The target was a SUF system Fe-S cluster assembly protein from Gammaproteobacteria, and the sequence used may be a single domain of it. The site took in its largely hydrophobic N-terminal helix, a more polar helix further along the chain, and the neighbouring loops and strand. Everything said here about binding, structures and outcomes alike, was computed rather than measured.

Target sequence: MSRLVEVVKSLLPGQGKRRAPSRDQLIEALRTVHDPEIPVNIYDLGLIYRLEVDDQGRVEIDMTLTAPACPVAGTLPHEVGRVIDAVPGVEDAVIHLVWSPPWSKERMSEEAQMKLGLL

Starting binder, a 93-residue minibinder: NKYFDEIEEIYRQSELVYNLAMEADFSKSQKKEIRKNYRKIEKIYKKFLKFKKRYEKNKKISRREMEIFAAKAIYLLFRERKRMARLVYRFTQ

Predicted structure:
Amino acid sequence: MSRLVEVVKSLLPGQGKRRAPSRDQLIEALRTVHDPEIPVNIYDLGLIYRLEVDDQGRVEIDMTLTAPACPVAGTLPHEVGRVIDAVPGVEDAVIHLVWSPPWSKERMSEEAQMKLGLL
Amino acid sequence: NKYFDEIEEIYRQSELVYNLAMEADFSKSQKKEIRKNYRKIEKIYKKFLKFKKRYEKNKKISRREMEIFAAKAIYLLFRERKRMARLVYRFTQ
Repeated sequence: MSRLVEVVKSLLPGQGKRRAPSRDQLIEALRTVHDPEIPVNIYDLGLIYRLEVDDQGRVEIDMTLTAPACPVAGTLPHEVGRVIDAVPGVEDAVIHLVWSPPWSKERMSEEAQMKLGLL
Repeated sequence: NKYFDEIEEIYRQSELVYNLAMEADFSKSQKKEIRKNYRKIEKIYKKFLKFKKRYEKNKKISRREMEIFAAKAIYLLFRERKRMARLVYRFTQ
């Protein structure tokens, strides 16, 4: 029994507290994920259209891709899901891939646009 | 291959939790619930093993195709392991 508890606790960081994550924690996790084509993290790239978290740690994300017919479309949403599920306090995460409105470079943060020479 | 190594590690940890849980003093109903979660993990892992065998033998499967499959498998296994671990932890309380 005690070894079982130790093992499951090691797989559930922060679970003993049962605190839902803050939006800032989720945003920082999203900033660790980068677009394969544009050297900018997906949050500053403007790919996250909706980010909701409830008081039980259930997360919903609407995200898009820089190109609708992108050959690597299958990897990015799954990477987002993995990164979000690893945040302490996340009970469950659902990632929706959405196509409307279409992404455009104007959705990037001003800092990212300046860094890429677009302003 | 770091993707395959990560899949193996997630599965190994899932197997450890499951084996310990089946030895624990849980009710038949609790063990049945844990087993239901573990079967989802087993199904994902079996699909991975079939893919790995094809990838290692079939040169027409590109590295990019492998990465897409592996990323999906890692996510699904990580999510299901977390769900099973949370269920087991709840039953210990």

The binder met the target mainly through helix 3, with help from helix 1. Each round made one or more swaps in the running best, which at first was the starting binder.

Round 1 tried R86K in helix 3, where the arginine formed a salt bridge with target E91 and hydrogen bonds to the backbone of V90 and E91. It came out level in the prediction. Lysine kept both links to E91, gave up V90 and touched L12, so either positive side chain seemed adequate. Arginine stayed.

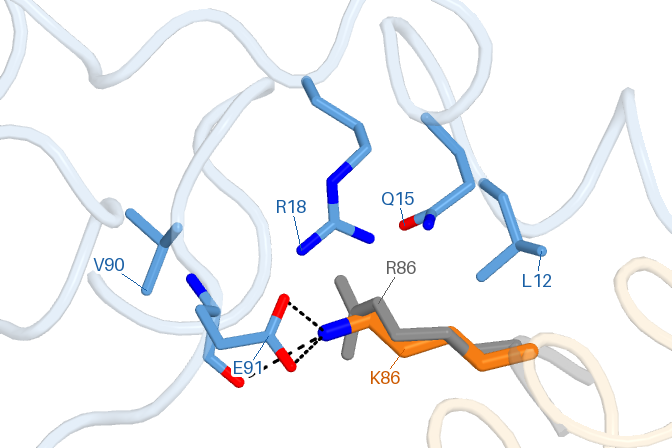
R86K with target L12, Q15, V90 and E91, the old side chain in gray, the new one in orange and target residues in blue. Throughout, dashed lines are the polar contacts of just the one model drawn; the discussion ignores those that don't recur across predictions.

Round 2 made I68A, shortening a helix 3 residue that rested against target G74. The prediction was about the same, and the swap was not kept. Alanine still reached G74, which suggested that the extra bulk of isoleucine added little.

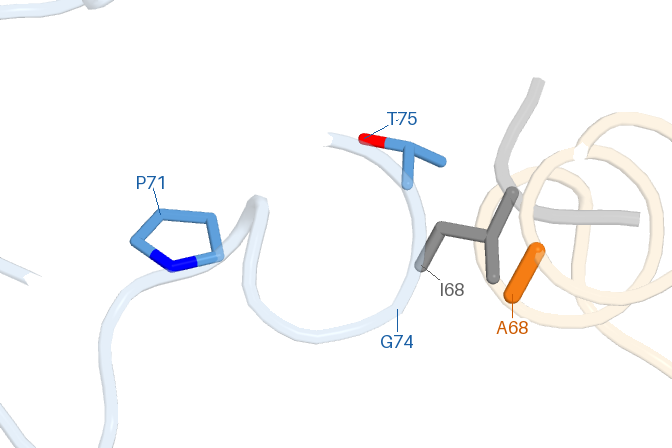
I68A beside target P71, G74 and T75.

Round 3 was K72Q, at a helix 3 lysine lying against target H78. This too came out even and was set aside. Glutamine made no lasting contact, and binder I68 left target G74, while binder Y75 gained contact and a backbone hydrogen bond with target I95. Those gains may have offset the losses.

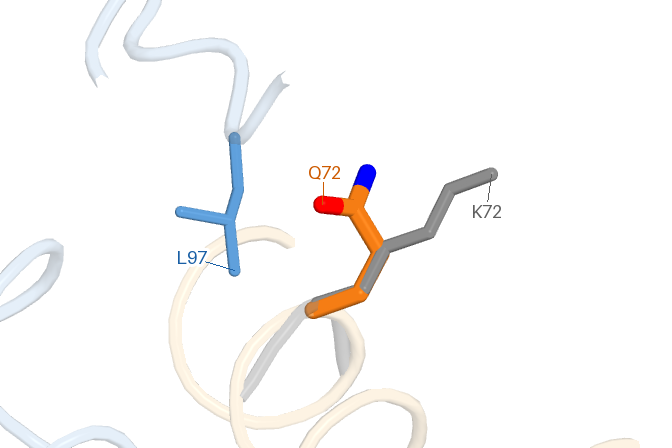
K72Q near target L97, with the old binder laid onto the new pose.

Round 4 combined R64Q+L87A in helix 3. The arginine touched target V72, and the leucine had no consistent partner on the target. The pair came out ahead in the prediction and became the running best. Q64 lay against both P71 and V72, A87 stayed clear of the target, and binder Y89 picked up target Q15. A neutral side chain may have suited that nonpolar loop better than a charged one, but neither swap was tested alone.

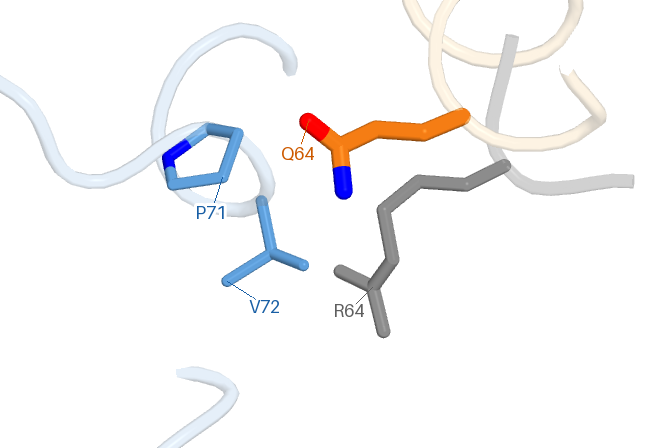
R64Q against target P71 and V72.

Round 5 returned to R86K on this new background, where the arginine touched target L12 and held E91 by a salt bridge and a backbone hydrogen bond. Again the two designs were level in the prediction. Lysine preserved those interactions, suggesting that the charge mattered more than the shape of its carrier. The running best was unchanged.

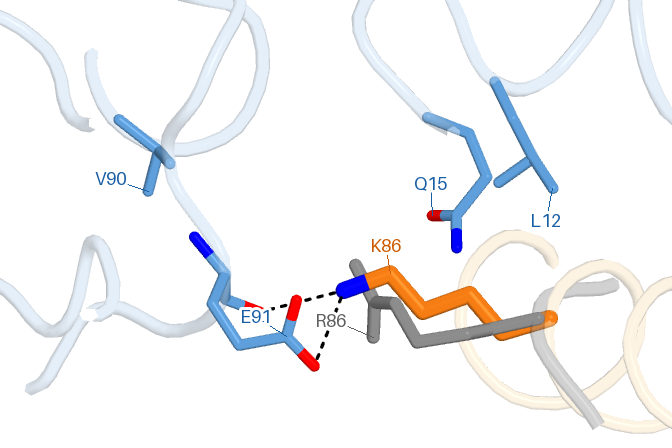
R86K among target L12, Q15, V90 and E91.

Round 6 tried Y75H in helix 3. The tyrosine lay across target H78, G81 and R82 and hydrogen bonded to the backbone of A93. The swap came out far ahead in the prediction and was carried forward. Histidine stayed against H78 and G81, lost A93 and formed a hydrogen bond with target D85. Its shorter ring probably placed a donor within reach of that carboxylate while still covering the spot left open by the glycine.

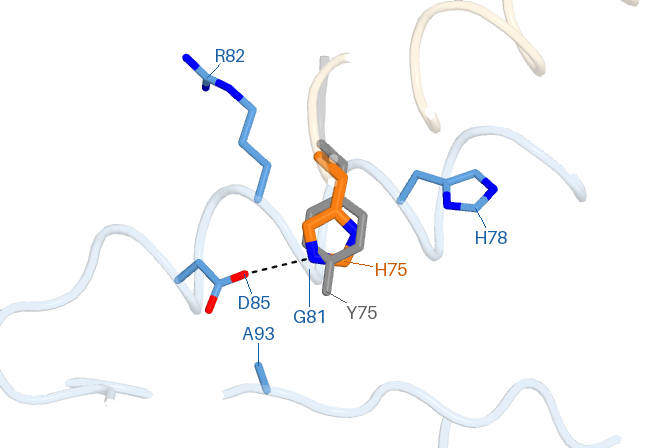
Y75H with target H78, G81, R82, D85 and A93.

Round 7 enlarged a nearby helix 3 residue with F78W, where phenylalanine sat against target R82, D85 and A86. The prediction put it far behind, and it was dropped. Tryptophan touched R82 and A86 but not D85, and binder H75 lost its hydrogen bond to D85 as well. The larger ring likely did not fit without disturbing its neighbour.

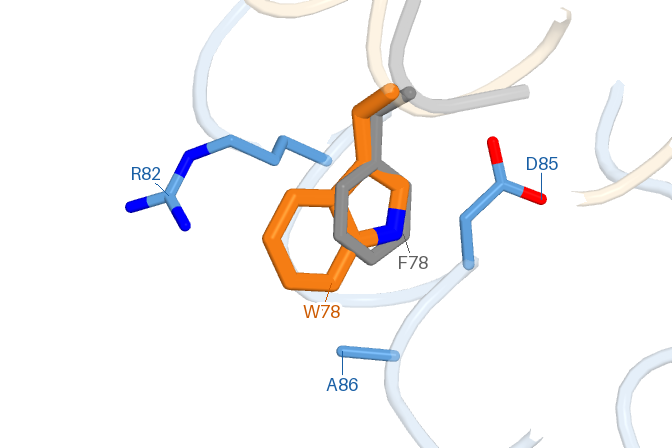
F78W against target R82, D85 and A86.

Round 8 made I74N, replacing a helix 3 isoleucine that leaned on target R82. It came out ahead in the prediction and became the running best. Asparagine only grazed R82, but in helix 1, binder K2 gained a salt bridge with target E79, and binder Y3 lay against and hydrogen bonded to the same glutamate. The benefit may have been indirect, with a smaller, polar residue letting helix 1 settle against this charged surface.

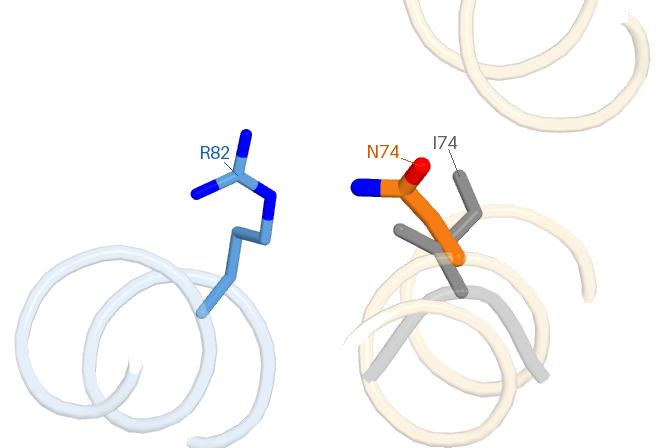
I74N next to target R82.

Round 9 paired Q13P+R79H. The glutamine, in helix 1, brushed target L11, and the arginine, in helix 3, brushed target D85. The result was a tie in the prediction, so neither was kept. P13 rested on L11, H79 hydrogen bonded to D85, and binder N74 bonded to target R82. However, binder E6 lost a salt bridge with R82 and binder Y3 loosened against target E79. Gains and losses may have cancelled, and proline generally strains a helix.

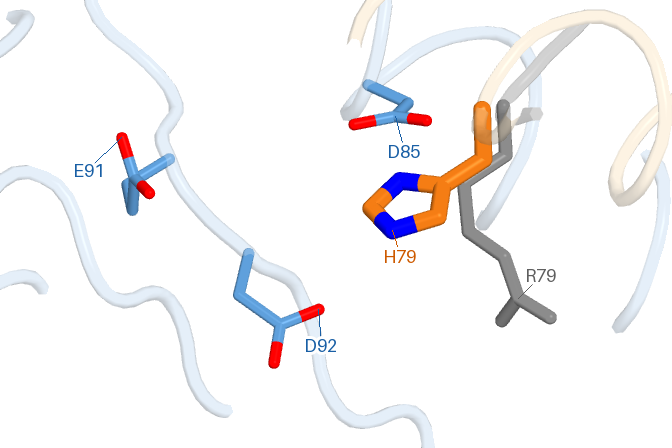
R79H near target D85, E91 and D92.

Round 10 tested A85F, at a helix 3 alanine facing target V8, L11 and L12. It came out neither ahead nor behind, and alanine stayed. Phenylalanine met the same residues, while target L11 traded binder R81 for binder Q13. This hydrophobic patch apparently had room for a ring without rewarding it.

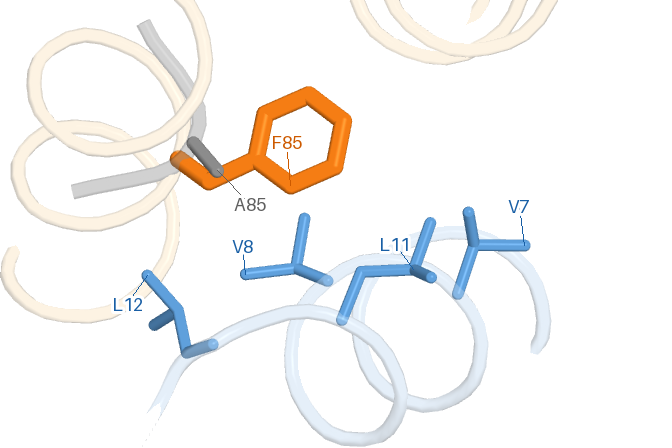
A85F against target V7, V8, L11 and L12.

Round 11 brought Y3Q+Y89M. The helix 1 tyrosine was hydrogen bonded to target E79, and the helix 3 tyrosine spread over target V8, K9, L12 and Q15. The design came out behind in the prediction and was discarded. Q3 had no regular contact, binder K2 lost its salt bridge with E79, and M89 reached only V8 and K9. Both ends of the interface had lost an aromatic ring, and either could have been responsible.

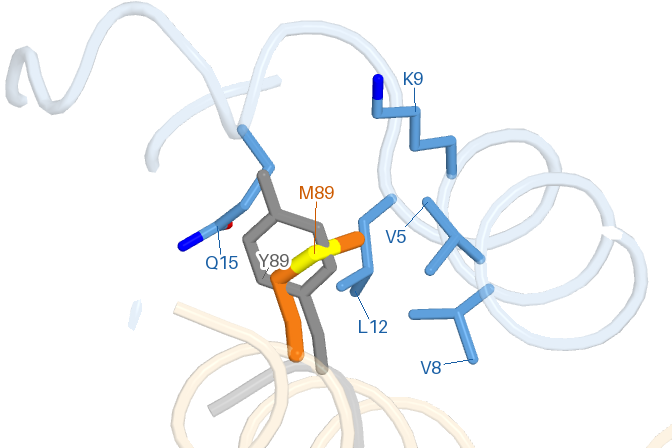
Y89M with target V5, V8, K9, L12 and Q15.

Round 12 made L16A+A21R in helix 1, where the leucine lay against target V7 and the alanine just reached target L4. This pair fell far behind in the prediction and was not kept. A16 lost the target, and R21 moved against V8. Binder V17 lost V8 and binder L20 lost R3 and L4, although residues just past the helix gained contacts. Removing a leucine, bringing a long charged chain onto a greasy surface, or both together probably disrupted the fit between the helices.

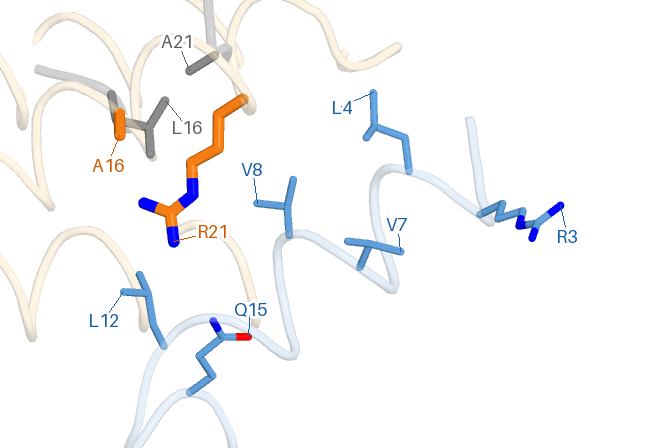
L16A+A21R along target R3, L4, V7, V8, L12 and Q15.

Round 13 was R83Y, at a helix 3 arginine that formed a salt bridge with target D92. The prediction hardly moved, and arginine remained. Tyrosine hydrogen bonded to the same aspartate, so a neutral donor seemed able to stand in for the charge.

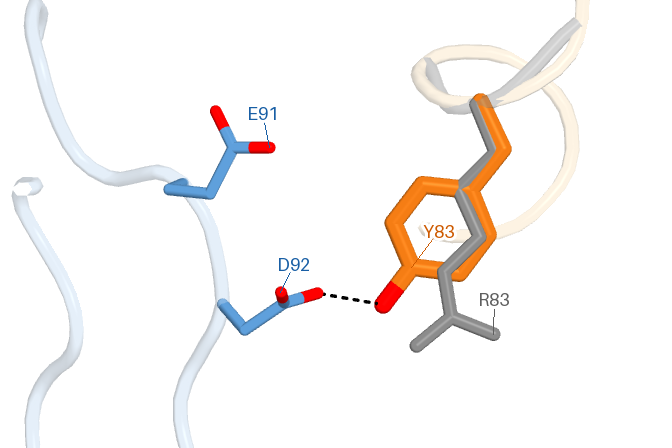
R83Y beside target E91 and D92.

Round 14 tried A24H in the loop after helix 1, where alanine lightly touched target M1 and L4. It finished level with the running best and was left out. Histidine made firmer contact with L4, but extra coverage at this edge apparently counted for little.

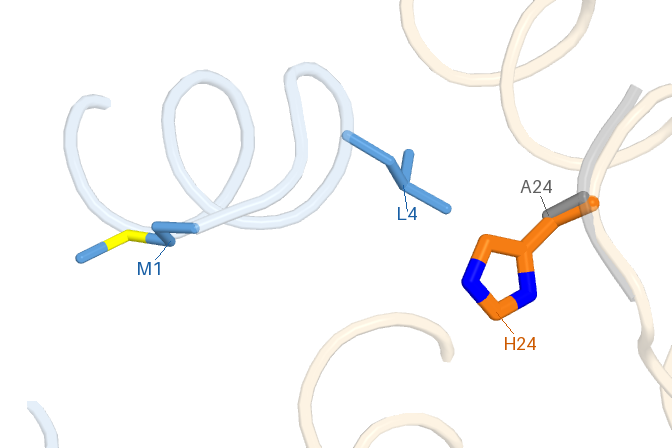
A24H near target M1 and L4.

Round 15 reversed a charge in helix 3 with E67K, at a glutamate that skimmed target T75. The two came out about even in the prediction, and glutamate stayed. Lysine lay against T75, and since neither residue had a charged partner on the target, the sign probably mattered little.

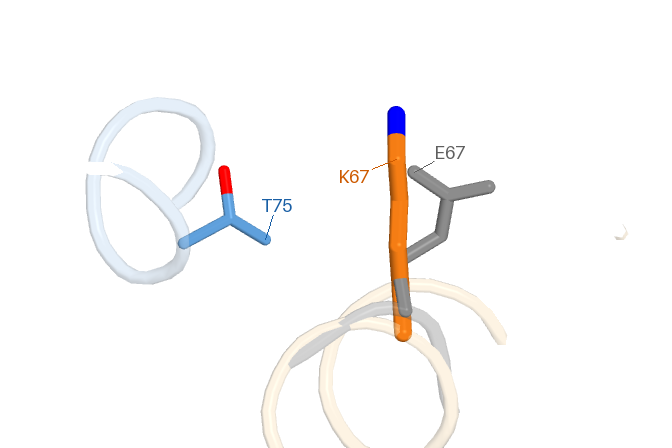
E67K beside target T75.

Round 16 made E6D in helix 1, where glutamate formed a salt bridge with target R82. The predicted standing was essentially unchanged, so the swap was not adopted. Aspartate kept the bridge, perhaps because the long, flexible arginine could reach either acid.

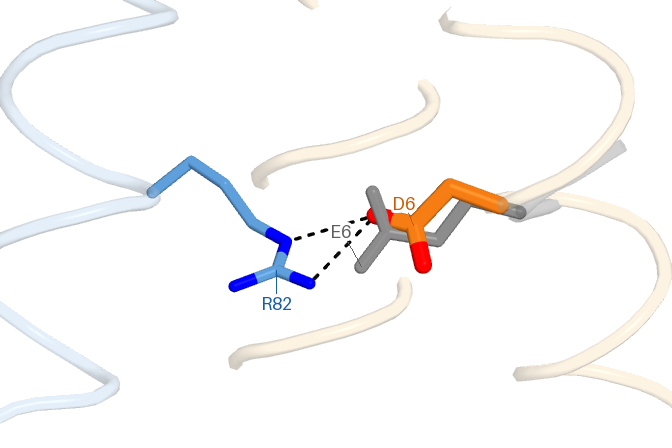
E6D with target R82.

Round 17 combined K72I+F78V in helix 3. The lysine touched target H78, and the phenylalanine covered target R82, D85 and A86. The design came out far behind in the prediction and was dropped. I72 still touched target H78, but V78 reached only R82, and binder Y3 let go of target E79. Valine was plausibly too small, which together with round 7 would imply a narrow size preference. The isoleucine could also have contributed, though glutamine had been tolerated there.

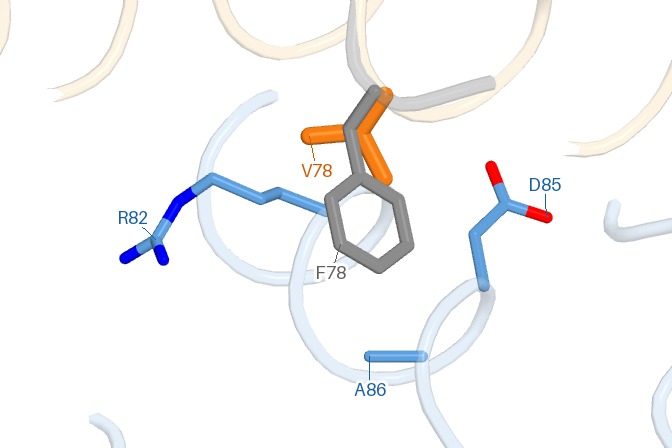
F78V with target R82, D85 and A86.

Round 18 tried H75Y+R81H in helix 3. The histidine lay against target H78, G81 and R82 and hydrogen bonded to D85, while the arginine touched target L11. The prediction placed the pair far behind, and it was not kept. H81 still met L11, whereas Y75 went back to bonding with the backbone of target A93 instead of D85. Since round 6 had isolated the same exchange in the other direction, tyrosine was the likelier cause, although H81 was never tested alone.

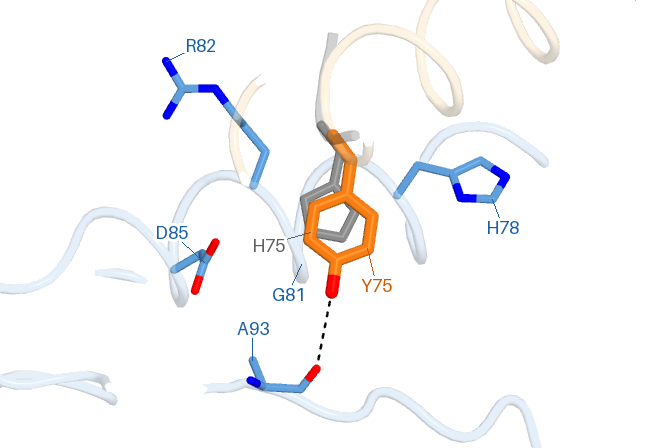
H75Y with target H78, G81, R82, D85 and A93.

The best design overall was the one from round 8, carrying R64Q+I74N+Y75H+L87A. It came out far ahead of the starting binder in the prediction, with a confidently modelled interface.

Final binder: NKYFDEIEEIYRQSELVYNLAMEADFSKSQKKEIRKNYRKIEKIYKKFLKFKKRYEKNKKISRQEMEIFAAKANHLLFRERKRMARAVYRFTQ

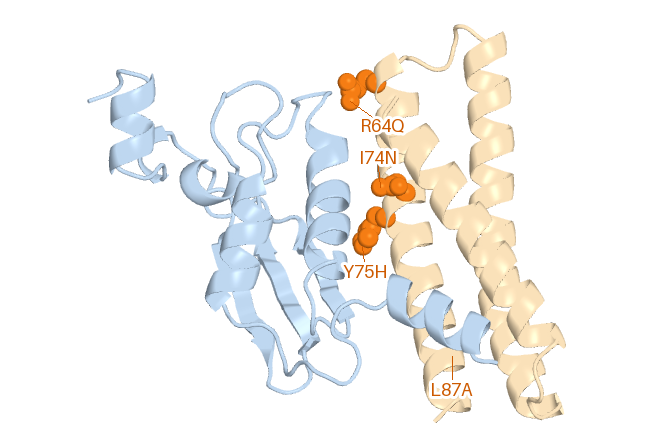
The final complex, with the target in pale blue, the binder in pale orange and side chains that differ from the start as orange spheres.

What the predictions favored most clearly was a close fit to the target helix running from G74 to A86. That meant histidine at binder position 75, hydrogen bonded to target D85, and phenylalanine at 78, over target R82, D85 and A86. Asparagine was preferred to isoleucine at binder 74, alongside contacts from binder K2 and Y3 to target E79 and an acid at position 6 facing target R82. Binder Q64, against target P71 and V72, was favored together with A87.

On the target's N-terminal helix, the favored designs kept hydrophobic cover from binder L16, V17, L20, F26, V88 and Y89, with either alanine or phenylalanine at 85, though most of these were never varied alone. Target E91 accepted arginine or lysine at binder 86, and target D92 accepted arginine or tyrosine at 83. Binder positions 24, 67 and 68 tolerated the swaps tried.

The predictions argued against tyrosine at binder 75 and tryptophan at 78. They also disfavored, as pairs, valine at 78 with isoleucine at 72, shrinking L16 while putting arginine at 21, and replacing both Y3 and Y89.